Interviewer: The target is Protein YffB: MLLTVFGIPNCDTVKKARRWLDERGVAYRFHDVRKDGLDAARLQGWIDAVGWEKLLNKAGTTFRKLPEAQKEGLDAAAAKALMLEQPAMIRRPVVEAGGEISVGFSAADWQARFAA

The starting nanobody, numbered sequentially, is: QVQLVESGGRLVQTGGSLRLSCAASGDLSSIKALGWFRQAPGKEREFVAAIERNSGNTYYADSVAGRFTISRDNAKNTVALQMNSLKPEDTAIYYCAALTGFLLVLIVKYWGQGTQVTVSS

A model of the two together, with the target as the first chain:
């Protein structure tokens, strides 16, 4: 299957992850979540698979600048709405591989999953 | 060994169309898909489109979806890329690629020599 890498192309972690794939000849398509948006059904599928807590980047500036009322008492529906409105709050990259997804870049994890 | 020979690259005007072709020969037993990558001046090589040899499933980069169509002729071991509504941003060297399967991923095993496509404004 062809991998799909979701992220923001100027992000250092995304650039590192794409270089890792390129160096190993792994074929993938790239989806820029800020430029081209993210389908709500696809984001729901990610939440179902790994949980909203793994996806929402609370450490980033975009989340921290939110009004305090929006940051309190978060649940899956509220987190989904935030990530759809501002995809920069989604941890990146997200990689889809044949119905499995991963969040973030780890060379050790990716070696086991995507390389011989 | 697999040999890949591209053809069809040339100069076209913005809004024009072009058809690239790639002939694959040799031992294709391990090859799961044939496809196209491209490299624009000053940029990294990027995925364009691929088609699986058995299922016929197709994949497209976001930047070309709806404008480019990949097709295959398994009897002749060829793959073609029909490129419509061409833009200056499509200017690149286009490479045919033969991909093998590993776990859940496709890996490029063989590259063609490349064919130049230039889209003038």

Designer: Every structure and binding outcome here is predicted from a modelled interface, not measured.

Interviewer: What happens with L103I/L106I/V108T, all in the nanobody's CDR3?

Designer: The modelled interface deteriorates sharply, and no reliable pose emerges. In the starting design, binder Leu106 forms backbone hydrogen bonds with target Met1 and Ala27, Val108 forms one with target Gly25, and Leu103 only grazes the target. Branching close to the backbone at 106 might disturb that pairing, but the swaps can't be judged separately.

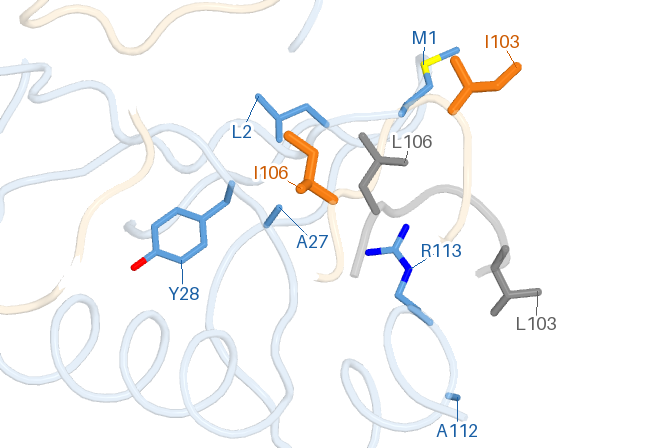
L106I and L103I are laid onto the earlier pose near target Met1, Ala27 and Arg113, with old side chains gray, new ones orange and target residues blue. Here and below, any dashes link polar atoms that lie close in one sampled model; the discussion ignores those that don't recur across predictions.

Interviewer: And L104Y/V105Q/L106P, in the same loop?

Designer: That mutant is far less likely to bind, by the model, which cannot place it with confidence. Binder Leu104 starts with a backbone bond to target Met1, and Val105 rests against target Leu3, Val26 and Phe114. Glutamine is a polar match for that greasy patch, and proline at 106 lacks the backbone hydrogen needed to donate a bond. Either could contribute.

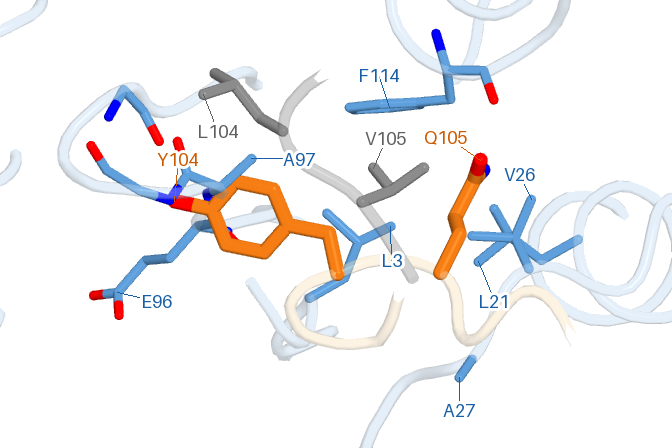
L104Y and V105Q are laid onto the earlier pose beside target Leu3, Val26, Ala97 and Phe114.

Interviewer: What about Y59T/L99Q/F102I, which spans CDR2 and CDR3?

Designer: Again the modelled interface deteriorates badly, leaving no trustworthy pose. Binder Tyr59 originally leans on target Leu2, Phe102 covers target Phe114, Ala115 and Ala116, and Leu99 brushes target Ala27. Removing both aromatic rings together may cost too much packing.

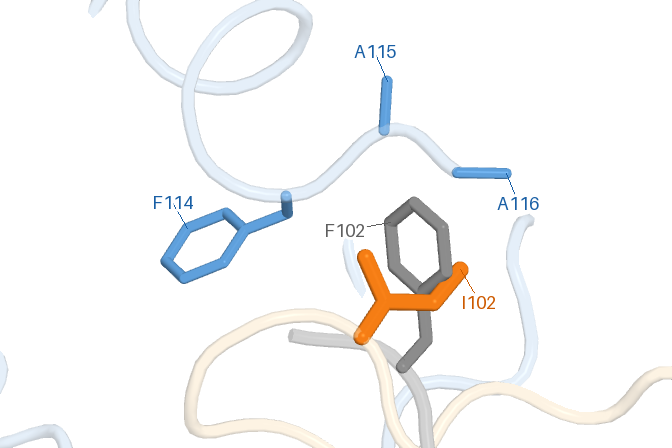
F102I is shown with target Phe114, Ala115 and Ala116.

Interviewer: How does K32H/N54R/F102H fare, with a swap in each CDR?

Designer: The modelled interface improves, making this the best design so far. Binder His32 settles against target Met1, whereas the lysine had no stable contact. His102 gives up some of phenylalanine's packing but stays on target Ala116 and hydrogen-bonds to the Ala115 backbone, something a polar ring can do. Binder 54 makes no lasting contact either way. The histidines are plausible contributors, though neither is isolated, and all three swaps carry forward.

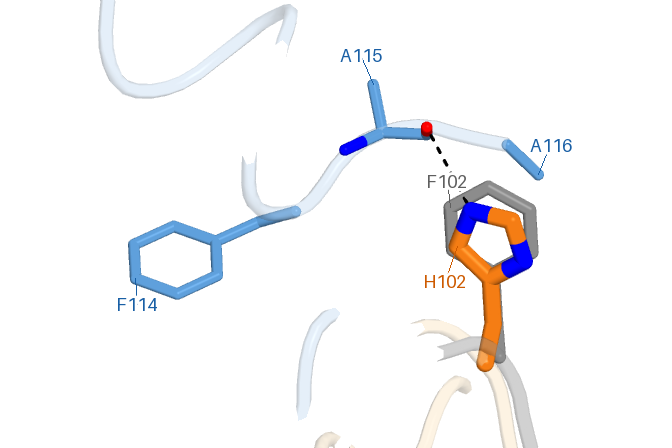
F102H is shown beside target Phe114, Ala115 and Ala116.

Interviewer: From there, what does H32N/L104I/L106R do?

Designer: By the model, it is much less likely to bind, and its position is unresolved. Binder His32 and Leu106 both lie against target Met1 beforehand, with Leu104 now only skimming it. Asparagine and charged arginine may together make poor company for that nonpolar side chain.

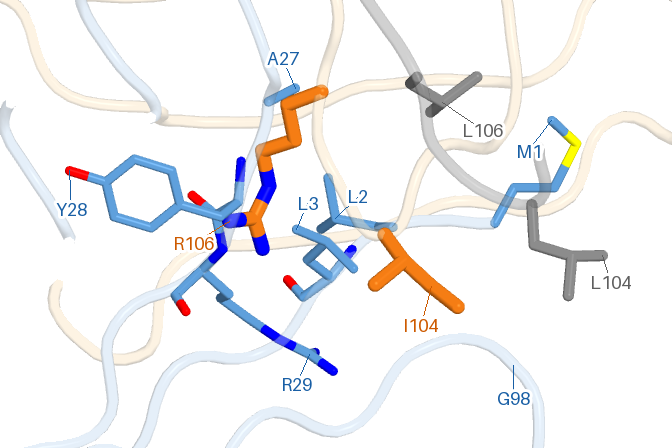
L106R and L104I are laid onto the earlier pose near target Met1, Leu2 and Ala27.

Interviewer: And Y59L/L104R/I107L?

Designer: There is a large deterioration in the modelled interface, with no dependable pose. Beforehand, binder Tyr59 sits on target Leu2, Ile107 on target Val26, and Leu104 near target Met1 and Glu100. Arginine might seem suited to a nearby glutamate, but nothing supports that pairing here, and the old contacts don't reveal the cause.

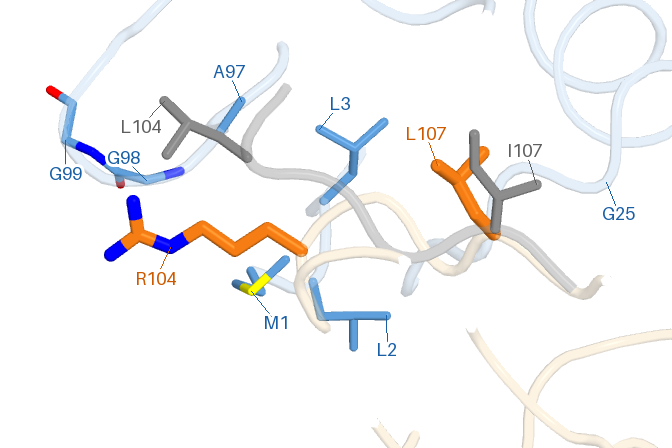
I107L and L104R are laid onto the earlier pose near target Met1, Gly25 and Ala97.

Interviewer: What comes of L99G/L103Y/L106Y?

Designer: This mutant is also far less likely to bind, by the model, and finds no convincing placement. It replaces binder leucines that meet target Ala27, Arg113 and Met1, respectively. Glycine could loosen CDR3 while the tyrosines add bulk, but that is only a guess.

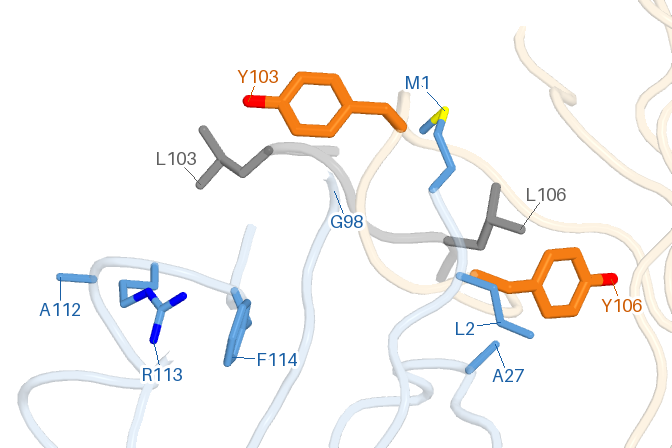
L106Y and L103Y are laid onto the earlier pose near target Met1, Leu2 and Arg113.

Interviewer: How about L103Y/L104M/V108S?

Designer: The modelled interface deteriorates, though a pose survives. Binder Tyr103 loses leucine's packing against target Arg113 and merely grazes Ala115, while Met104 makes only glancing contacts. Ser108 keeps the bond to target Gly25, which uses the backbone and needs no particular side chain. Thinner packing may explain the decline.

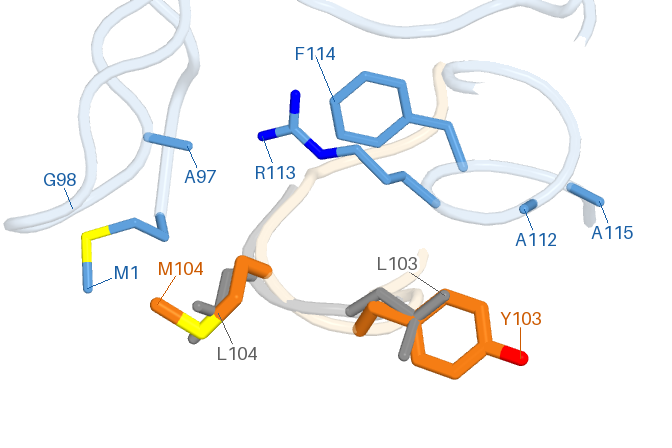
L104M and L103Y are shown with target Met1, Ala97, Arg113 and Ala115.

Interviewer: What does the model make of Y59R/L103I/L106I?

Designer: It finds the mutant much less likely to bind and offers no firm pose. Binder 59 puts a charge where tyrosine met target Leu2, and the leucines against target Arg113 and Met1 change shape. The same isoleucine pair appeared in the first mutant, so suspicion falls on it, without singling out either member.

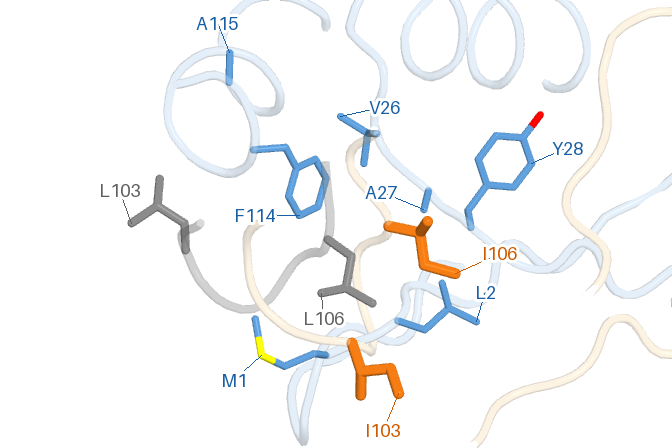
L106I and L103I are laid onto the earlier pose near target Met1, Ala27 and Phe114.

Interviewer: And L99M/G101A/V108I, within CDR3?

Designer: This one is more likely to bind, by the model, and becomes the best design so far with all three swaps. Binder Ile108 keeps the backbone bond to target Gly25 and adds packing on Ala27, probably through its extra carbon. Met99 brushes Ala27 as leucine did. Ala101 loses glycine's faint contact with target Met1, but might stiffen the loop. Elsewhere, binder Leu106 regains contact with target Leu2, while His32 leaves Met1. The credit belongs to the set.

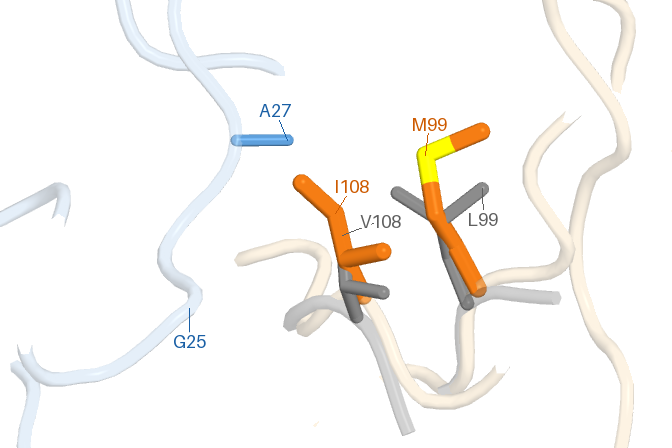
V108I and L99M are shown with target Gly25 and Ala27.

Interviewer: On that background, what about L103R/L104V/L106Y?

Designer: The modelled interface holds about level, so these swaps aren't kept. Binder Arg103 trades light contacts for a hydrogen bond to the target Ala112 backbone, and Val104 shifts from grazing target Met1 to resting on Phe114. Tyr106 preserves leucine's backbone bonds and its packing on target Met1 and Leu2. Tyrosine can therefore fit there, which suggests its earlier collapse depended on the surrounding sequence.

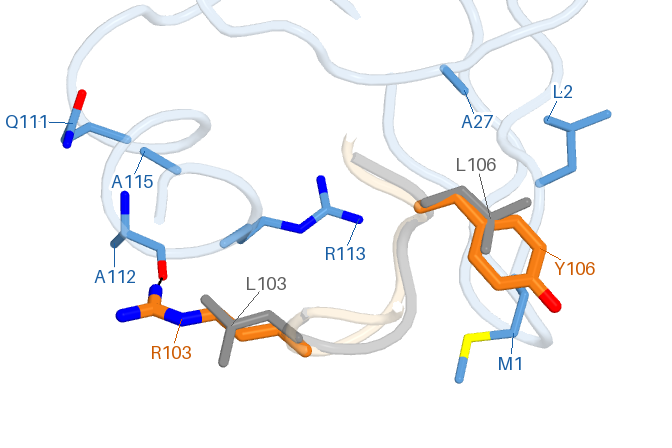
L106Y and L103R are shown with target Met1, Leu2, Ala27 and Ala112.

Interviewer: What follows from Y59F/L103M/L106G?

Designer: A steep deterioration in the modelled interface, and no credible pose. Binder 59 loses only its hydroxyl, and Leu103 has little contact to lose. Glycine at 106, though, removes the side chain covering target Met1 and Leu2 and frees a hydrogen-bonded backbone. It is my main suspect, but isn't isolated.

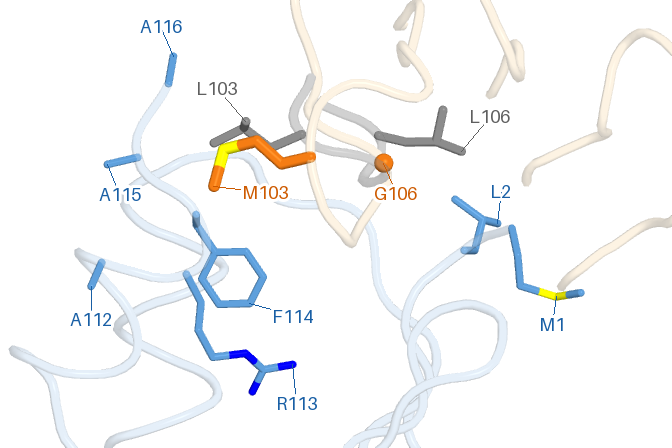
L106G and L103M are shown with target Met1, Leu2, Ala112 and Arg113.

Interviewer: And H32N/L103Q/I107L?

Designer: By the model, it is about as likely to bind, and the best design so far stands. Binder 32 has no stable contact before or after, Gln103 skims the target's end as leucine did, and Leu107 takes over isoleucine's place on target Val26. Binder Leu106 loses its backbone bond to target Met1, with no clear overall cost.

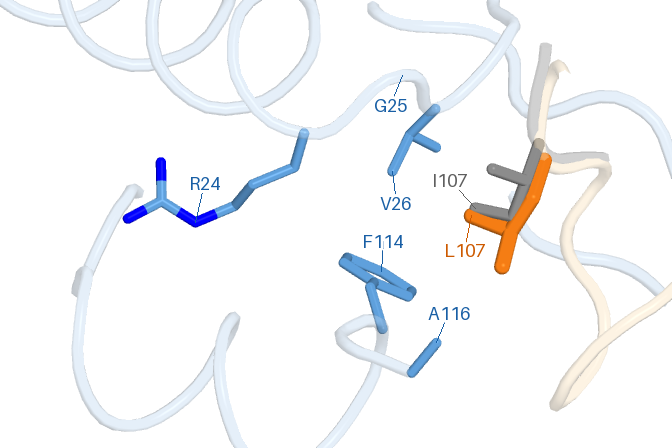
I107L is shown beside target Gly25, Val26 and Phe114.

Interviewer: How does Y59V/M99L/I107Q turn out?

Designer: The modelled interface deteriorates. Binder Val59 still reaches target Leu2, and Leu99 still brushes target Ala27. The clearest change is at 107, where glutamine exchanges solid packing on target Val26 for scattered light contacts. Since leucine was tolerated, I infer that this spot prefers a nonpolar side chain.

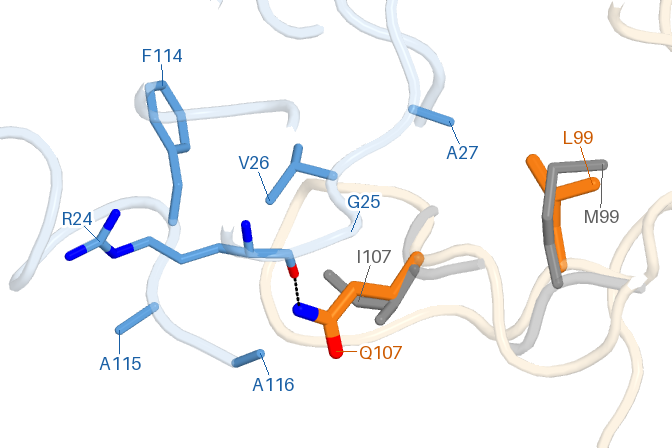
I107Q and M99L are shown with target Gly25, Val26 and Ala27.

Interviewer: What about Y59F/H102M/I108Y?

Designer: The mutant is far less likely to bind, by the model, with no secure placement. It alters the binder residues resting on target Leu2, Ala116 and Ala27, respectively. Tyrosine may be too bulky at 108. Still, both mutants carrying Y59F lose their pose, so that small swap can't be cleared.

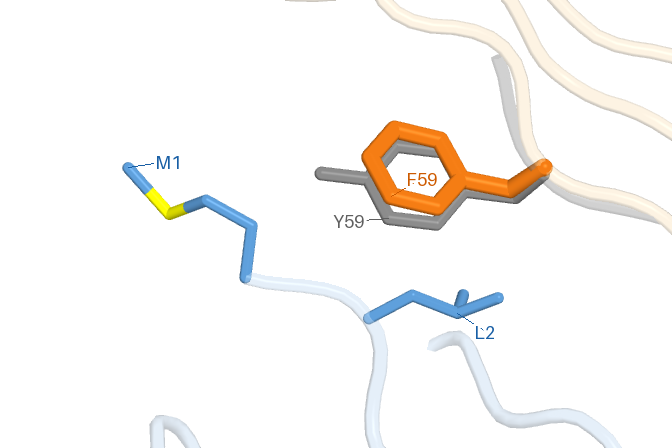
Y59F is laid onto the earlier pose beside target Met1 and Leu2.

Interviewer: And Y59W/L104H/I108L?

Designer: The modelled interface is essentially unchanged in quality, so nothing carries forward. Binder Trp59 extends from target Leu2 onto Met1, His104 forms a backbone bond with Met1, and Leu108 keeps the bond to target Gly25 while lying against it and Ala27. The contacts don't explain why these additions bring no gain.

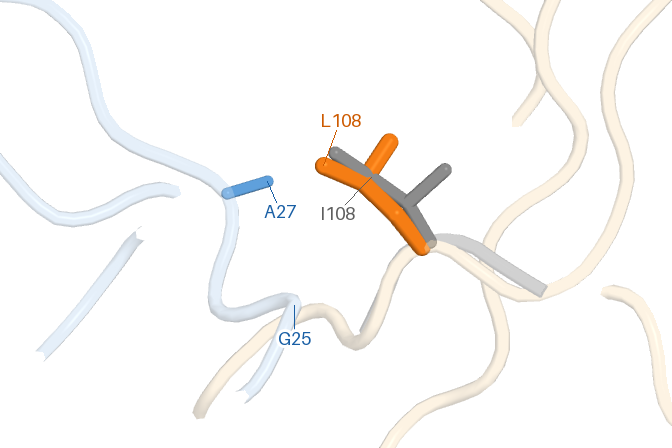
I108L is shown with target Gly25 and Ala27.

Interviewer: Which design comes out best overall?

Designer: The one with K32H/N54R/L99M/G101A/F102H/V108I. By the model, it is more likely to bind than the start, with a moderately confident interface: QVQLVESGGRLVQTGGSLRLSCAASGDLSSIHALGWFRQAPGKEREFVAAIERRSGNTYYADSVAGRFTISRDNAKNTVALQMNSLKPEDTAIYYCAAMTAHLLVLIIKYWGQGTQVTVSS

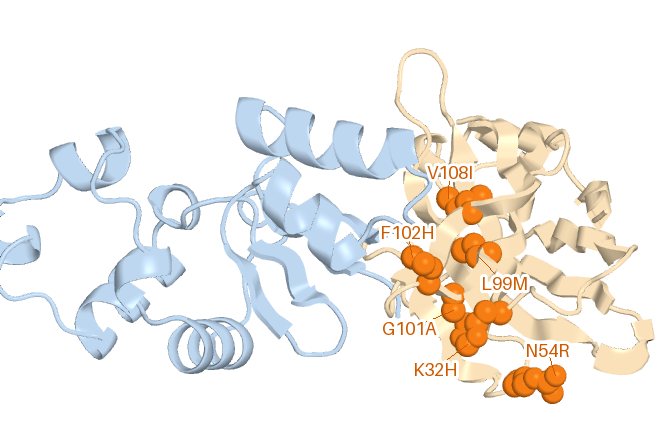
The whole final complex is shown with the target pale blue, the binder pale orange and the side chains that differ from the start as orange spheres.

Interviewer: What does this target want from a binder?

Designer: The predictions favor a CDR3 whose backbone pairs with target Met1, Ala27 and Gly25 through binder 106 and 108. Its side chains are mostly nonpolar: valine at 105 against target Leu3, Val26 and Phe114, leucine or sometimes tyrosine at 106, and isoleucine or leucine at 107 and 108. Histidine at binder 102 rests on target Ala116, while 103 and 104 accept more variety.

Outside that loop, they favor tyrosine or tryptophan at binder 59 over target Leu2. Framework Phe47 lies against target Leu2, Tyr28 and Arg29, and framework Asp62 forms a salt bridge with Arg29 and a hydrogen bond with target His31, although neither binder residue is varied.

The predictions disfavor mutants with proline, glycine, arginine or isoleucine at binder 106, glutamine at 105 or 107, or serine, threonine or tyrosine at 108. Each of those swaps comes with others, so these are cautions drawn from combinations.